# Binder substitutions against a Daejeonella response regulator receiver domain-containing protein

Target, a response regulator receiver domain-containing protein from Daejeonella: MIPVLCINDNSINLFVQKRLLLQSGITDSVITAADGQEALDYYAKLKKTPGTNYPRLVLLDIHMPKVDGWEFLDKFSELYLPSFDETSVIINSFTVDENEINKAKSYPVIVDFVTSQLTADYFRKLALPGMQDKVV

Starting minibinder: NSGTTTLPPGVTRTTAAGALNIKLNEKEYKKLLKRIKDSIKKIKRRKKELKKAIKSKKSTKKEIKEIKNKLKAEKVVLTILYEGKAAYLIRKAQ

In silico complex, binder last:
Amino acid sequence: MIPVLCINDNSINLFVQKRLLLQSGITDSVITAADGQEALDYYAKLKKTPGTNYPRLVLLDIHMPKVDGWEFLDKFSELYLPSFDETSVIINSFTVDENEINKAKSYPVIVDFVTSQLTADYFRKLALPGMQDKVV
Amino acid sequence: NSGTTTLPPGVTRTTAAGALNIKLNEKEYKKLLKRIKDSIKKIKRRKKELKKAIKSKKSTKKEIKEIKNKLKAEKVVLTILYEGKAAYLIRKAQ
């Protein structure tokens, strides 16, 4: 089963995201990281173990301490995306900031910027590479 | 297949079988209680918003549907938060 990665510094947000993803049925495995550095460490480990399934979906919080979401995206795109090229990132932010929405458009890996509460139905309707029977 | 399931420090894996085995420390439990309180307030505001939209001659069926969908999503989150509270209390009683 292909995992989903959730990156968020709030443990309660991670708990809710995990429950919603598992309820959606798009995955039976959720990986969580509390900041951008933990997420980068995860990919560093994955890169050393070829053939291991990697997340095709990443739920990313932008506003995190230490390595924030933008810094994660820059480093991931440079160091790991070439090895994990079917990755799609969704940003979930309840603050509507036009500058951040526009900045997100400059990252091809970002497939959606969601400003409302995510739901299991939202995840079921996604058509992502390598996640569903509909994806070749 | 590299033969290990070891994850880096701080990175965890949760499966459907283990979804309710979330271990919260006391600090995280206090955050959960705050999140429950905030969720209840958000739901109350959304219910008032819905009531106003239904009584308003200017609200469309689409706008009312959107408010209903948001309320449903917010209630699902509250249920999840209560599941986390119950899991914590059960563990603490042991």

All structures and binding effects described here came from computation, not experiment.

## Lysine at 13, glutamate at 35, glutamine at 83

The first candidate put lysine in place of the binder's Arg13, glutamate in place of Arg35 and glutamine in place of Glu83. On the target, Arg13 had rested against Ile31, Arg35 had touched Ile12 and hydrogen-bonded to Asn13, and Glu83 had formed a salt bridge with Arg19.

The result was a large predicted loss, with no reliable binding arrangement. Reversing one charge and removing another may have disrupted both polar links, but no single substitution could be blamed.

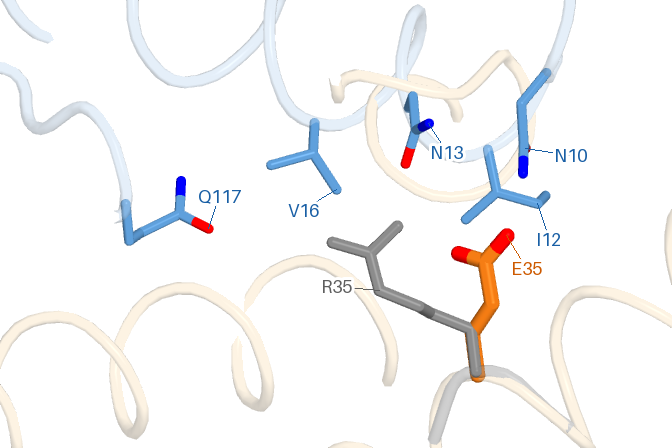
Glutamate in place of Arg35, overlaid on the earlier pose near target Ile12 and Asn13, with the old side chain gray, the new one orange and target residues blue. In every panel, a dashed line is a polar contact in that particular model; the text counts only contacts that most of the models share.

## Histidine at 2, glutamate at 15, valine at 19

Three binder loop positions changed: histidine in place of Ser2, glutamate in place of Thr15 and valine in place of Ala19. Ser2 had no lasting contact, Thr15 had grazed target Leu22 and Asp28, and Ala19 had brushed target Phe15, Arg19 and Leu22.

Binding was predicted to weaken sharply. The binder shifted, with Val19 against target Phe15 and Arg19, Glu15 just reaching that arginine and His2 still free. The bulkier loop may have displaced neighboring contacts.

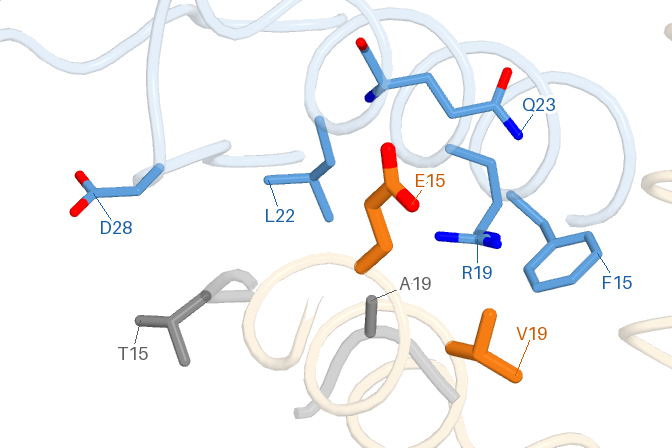
Valine in place of Ala19 and glutamate in place of Thr15, with target Phe15, Arg19, Leu22 and Asp28.

## Histidine at 10, glutamate at 19, alanine at 35

This candidate had histidine in place of the binder's Gly10, glutamate in place of Ala19 and alanine in place of Arg35. Gly10 had skimmed target Thr32 and Glu38, Ala19 had lightly met target Phe15, Arg19 and Leu22, and Arg35 had engaged target Ile12 and Asn13.

The set was predicted to weaken binding. His10 and Glu19 held no contacts, and Ala35 only grazed target Ile12. Alanine can supply neither arginine's long packing surface nor its side-chain hydrogen bonds, a plausible part of the cost.

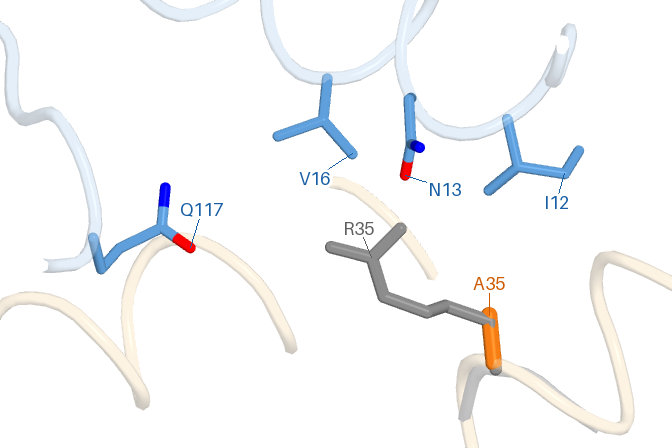
Alanine in place of Arg35, with target Ile12 and Asn13.

## Aspartate at 21

Aspartate went in place of the binder's Asn21, a loop residue with no persistent target contact.

Predicted binding was essentially unchanged. Asp21 also stayed clear of the target, so its charge probably had little to act on. The starting design remained the best design so far.

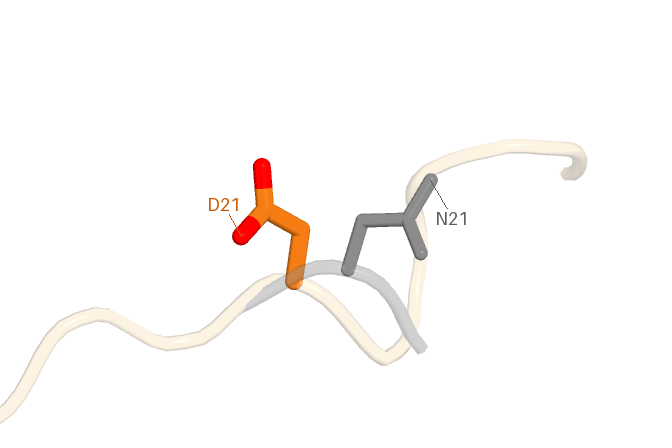
Aspartate in place of Asn21, with no target residue near enough to draw.

## Isoleucine at 13

The next substitution was isoleucine in place of Arg13, which lay against target Ile31 from the binder's second strand.

It made little predicted difference and was not kept. Ile13 covered the same target residue, suggesting that in this design a branched hydrocarbon could stand in for arginine's nonpolar stem.

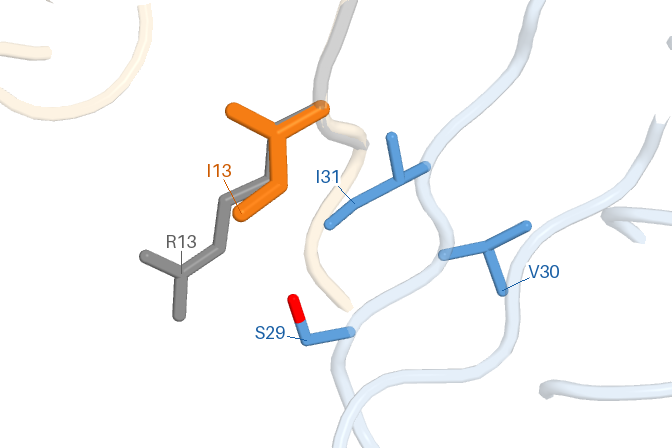
Isoleucine in place of Arg13, with target Ser29, Val30 and Ile31.

## Leucine at 11, alanine at 76, aspartate at 83

Here the binder carried leucine in place of Val11, alanine in place of Val76 and aspartate in place of Glu83. Val11 had nestled against target Glu38 and Tyr42, Val76 had brushed target Leu20 and Gln23, and Glu83 had paired with target Arg19.

Predicted binding stayed level, and none was carried forward. Leu11 additionally reached target Ile31 and Ala33, and binder Leu7 picked up Ile31. Ala76 lost contact, while the shorter Asp83 kept the salt bridge. The substitutions may have been individually harmless or may have offset one another.

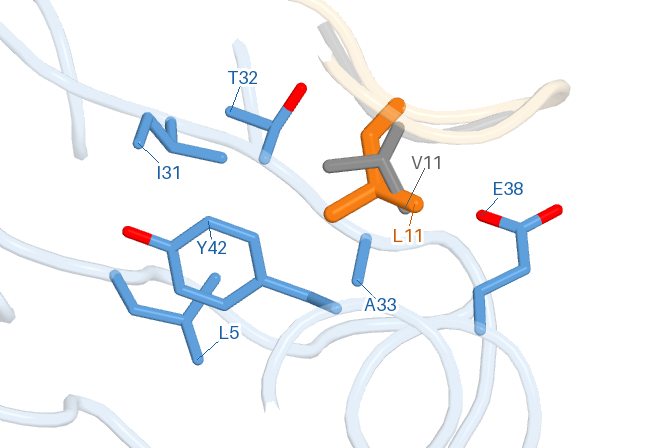
Leucine in place of Val11, with target Ile31, Ala33, Glu38 and Tyr42.

## Serine at 28

In the binder's first helix, serine went in place of Glu28, which had only light contact with target Ser11 and Ile12.

A large predicted loss followed, and the binder could not be placed with confidence. Such faint contacts did not explain it. Glutamate may have offered useful reach or charge, or supported the helix better than serine.

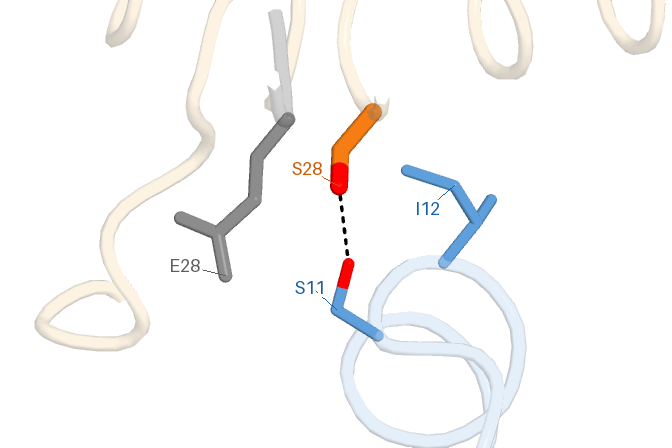
Serine in place of Glu28, with target Ser11 and Ile12.

## Asparagine at 9, isoleucine at 14, asparagine at 28

This candidate combined asparagine in place of the binder's Pro9, isoleucine in place of Thr14 and asparagine in place of Glu28. Pro9 had grazed target Glu38, and Glu28 target Ser11 and Ile12. Thr14 had packed against and hydrogen-bonded to target Lys18, while its backbone paired with target Val30.

The combination was predicted to weaken binding greatly, leaving the pose uncertain. Isoleucine lacks threonine's hydroxyl, but losing Glu28 might have sufficed, since the serine substitution there had a similar effect alone.

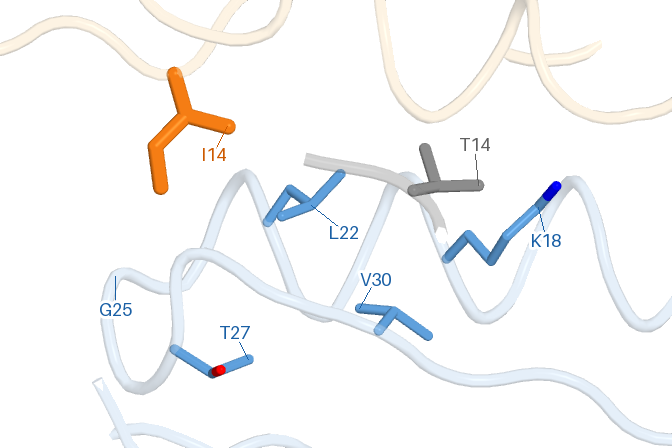
Isoleucine in place of Thr14, overlaid on the earlier pose near target Lys18, Leu22 and Val30.

## Leucine at 8

Leucine went in place of Pro8, which sat in the binder's first strand against Asp41, Tyr42 and Lys45 of a target helix.

This was a predicted gain, and the candidate became the best design so far. Leu8 kept the same partners, and binder Leu7 now packed against target Ile31. Leucine may have fitted the tyrosine ring and lysine stem better, or removing proline's backbone restraint may have let the strand settle.

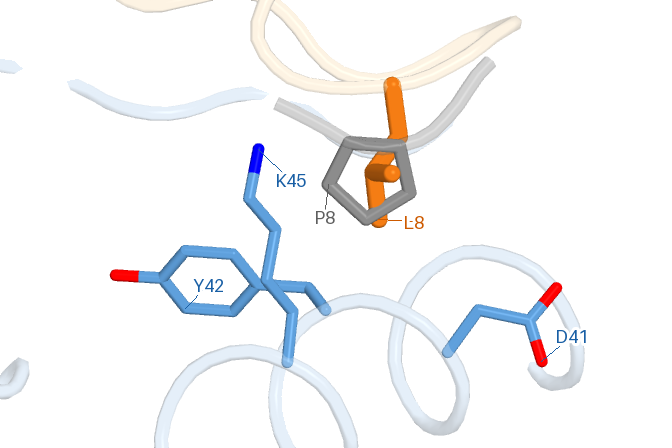
Leucine in place of Pro8, with target Asp41, Tyr42 and Lys45.

## Alanine at 84

With Leu8 retained, alanine went in place of Gly84, which just reached target Phe15 from the binder's second helix.

Predicted binding hardly moved, so Gly84 stayed. The new methyl group packed against Phe15, but binder Leu24 lost its contact with target Ile12, perhaps cancelling any benefit.

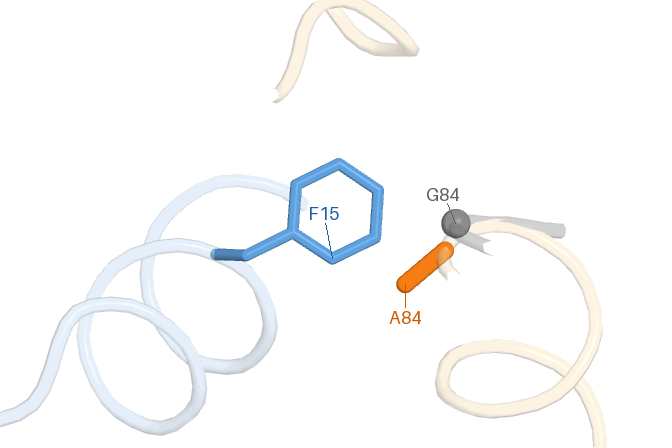
Alanine in place of Gly84, with target Phe15.

## Phenylalanine at 7, lysine at 13, isoleucine at 31

The binder received phenylalanine in place of Leu7, lysine in place of Arg13 and isoleucine in place of Lys31. Leu7 had touched target Ile31 and Tyr42 and made a backbone hydrogen bond to target Lys45. Arg13 had also touched that isoleucine and now hydrogen-bonded to target Ser29. Lys31 had no regular partner.

Predicted binding fell steeply. The binder's new Ile31 met target Ile12, but Phe7 and Lys13 held no contacts, binder Leu8 left target Tyr42, and binder Leu20 left target Arg19. The strands seemed to have pulled away, possibly because the aromatic ring fitted poorly.

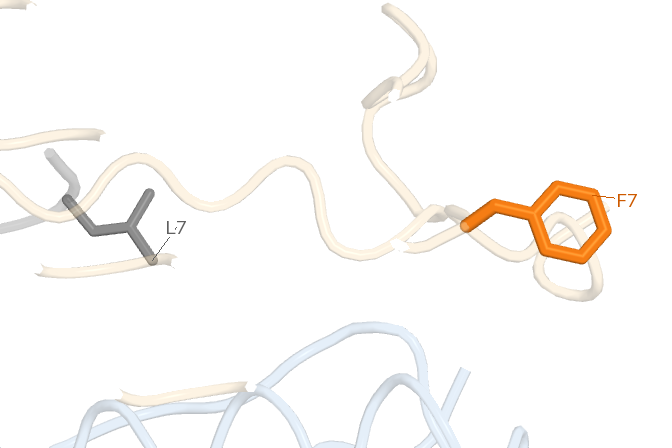
Phenylalanine in place of Leu7, with the old binder overlaid on the new pose and no target residue within drawing range.

## Aspartate at 21, with Leu8

Aspartate in place of the binder's Asn21 was tried on the Leu8 design, where the asparagine brushed target Lys18.

This time the substitution was predicted to weaken binding severely. Asp21 made no lasting contact. Losing so light a touch did not account for the result, which suggested a loop sensitive to its context.

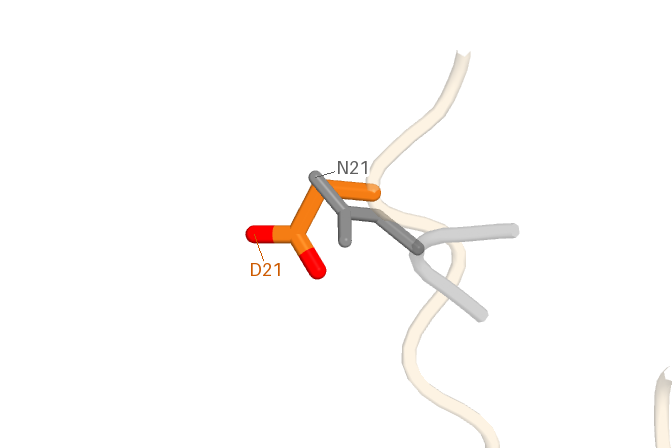
Aspartate in place of Asn21 in the Leu8 design, with no target residue close enough to show.

## Tyrosine at 12, isoleucine at 32, histidine at 76

This candidate placed tyrosine in place of the binder's Thr12, isoleucine in place of Leu32 and histidine in place of Val76. Thr12 had made backbone and additional hydrogen bonding with target Thr32, Leu32 had leaned on target Ile12, and Val76 had skimmed target Leu20 and Gln23.

The predicted loss was large, and no dependable pose emerged. Tyrosine may have disturbed the strand pairing, or isoleucine's branching the helix packing, but their effects could not be separated from the histidine's.

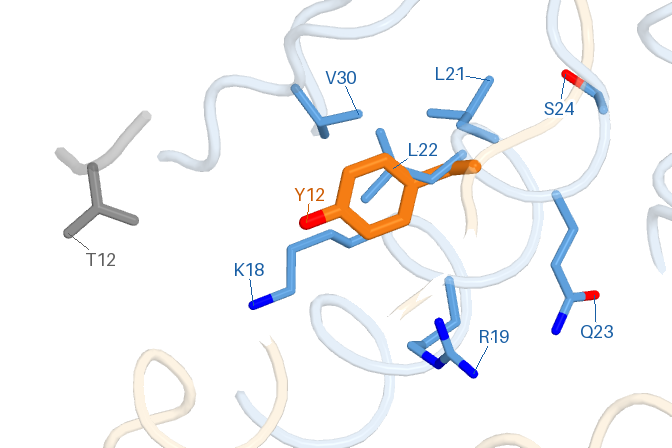
Tyrosine in place of Thr12, overlaid on the earlier pose with target Lys18, Leu22 and Val30 among the residues drawn.

## Tryptophan at 7, phenylalanine at 11, threonine at 81

The binder took tryptophan in place of Leu7, phenylalanine in place of Val11 and threonine in place of Leu81. Leu7 had contacted target Ile31, Tyr42 and Lys45, Val11 had contacted target Glu38 and Tyr42, and Leu81 had grazed target Ile12 and Val16.

Binding was predicted to be much weaker, with the binder's position unresolved. The large rings may have crowded target Tyr42, though the polar threonine could also have loosened the binder's own packing.

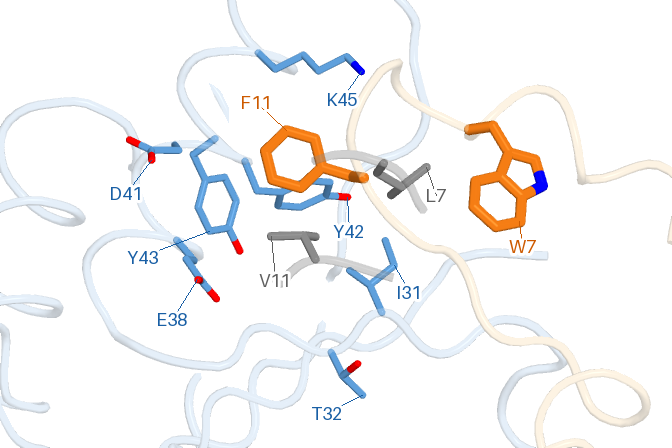
Phenylalanine in place of Val11 and tryptophan in place of Leu7, overlaid on the earlier pose near target Ile31, Glu38, Tyr42 and Lys45.

## Isoleucine at 13, with Leu8

Isoleucine in place of the binder's Arg13 was tested on the Leu8 design, where the arginine lay against target Ile31 and hydrogen-bonded to target Ser29.

Here it brought a large predicted loss and no trustworthy pose. Isoleucine's side chain cannot make that hydrogen bond, which was absent from the starting design, and this may explain why the substitution had been tolerated earlier.

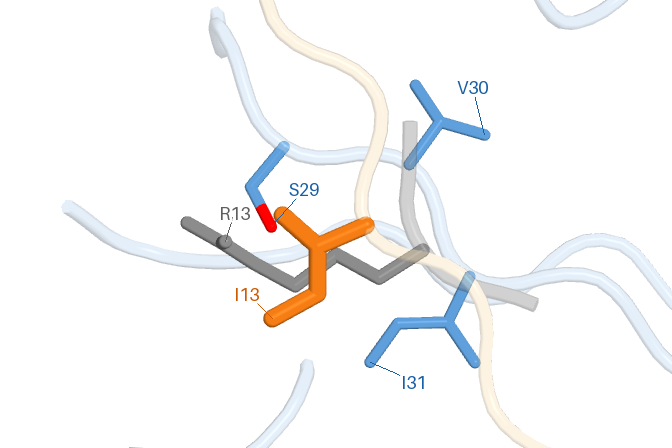
Isoleucine in place of Arg13 in the Leu8 design, with target Ser29, Val30 and Ile31.

## Glycine at 20, aspartate at 21, alanine at 84

This candidate joined glycine in place of the binder's Leu20, aspartate in place of Asn21 and alanine in place of Gly84. On the target, the leucine had packed against Arg19, Asn21 had brushed Lys18 and Gly84 had grazed Phe15.

Together they were predicted to strengthen binding, and all were kept. Gly20 lightly touched target Phe15, Asp21 made a backbone hydrogen bond to target Lys18, and Ala84 packed against Phe15. Neither Asp21 nor Ala84 had helped alone. Glycine's flexibility may have let the loop accommodate the aspartate, but glycine was never tested separately.

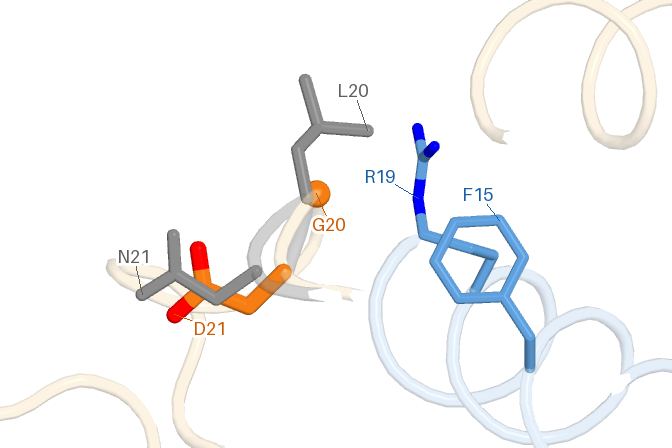
Aspartate in place of Asn21 and glycine in place of Leu20, with target Phe15 and Arg19.

## The final design

That candidate was the best overall. Carrying Leu8, Gly20, Asp21 and Ala84, it had a confidently modelled interface and a large predicted gain over the start.

Final sequence: NSGTTTLLPGVTRTTAAGAGDIKLNEKEYKKLLKRIKDSIKKIKRRKKELKKAIKSKKSTKKEIKEIKNKLKAEKVVLTILYEAKAAYLIRKAQ

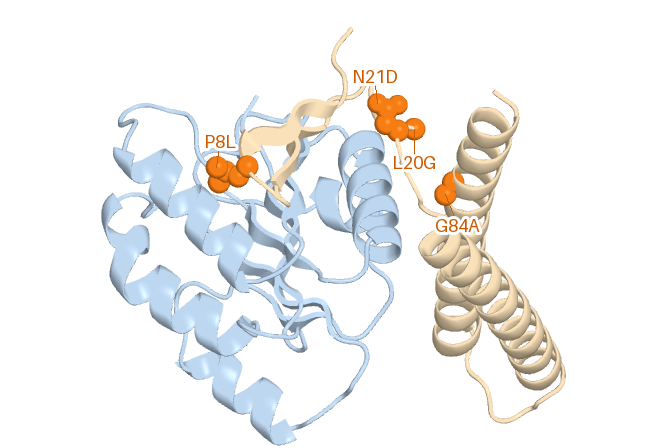
The whole final complex, with the target pale blue, the binder pale orange and side chains that differ from the start as orange spheres.

## What the predictions favored

The predictions favored a binder strand paired with the target's strand edge, with the backbones of Gly10, Thr12 and Thr14 bonded to target Ala34, Thr32 and Val30. Beside it, moderately sized aliphatic side chains at binder positions 7, 8 and 11 surrounded target Tyr42. Leucine at 8 was the only substitution to give a predicted gain alone, and with it present, arginine was preferred at 13.

The other patch called for nonpolar packing: binder Leu24 and Leu32 on target Ile12, Ile22 and Ala84 on target Phe15, Val77 on target Val16, and Ile80 across both Phe15 and Val16. Polar links flanked it, from binder Glu28 to target Ser11, Arg35 to target Asn13, and an acidic side chain at 83 to target Arg19.

The predictions argued against shortening Glu28 and, less directly because other substitutions came along, against aromatic residues at binder positions 7, 11 and 12, larger side chains at 19, and losing Arg35. They favored Asp21 only alongside Gly20 and Ala84, so a substitution tolerated in one design needed checking again in the next.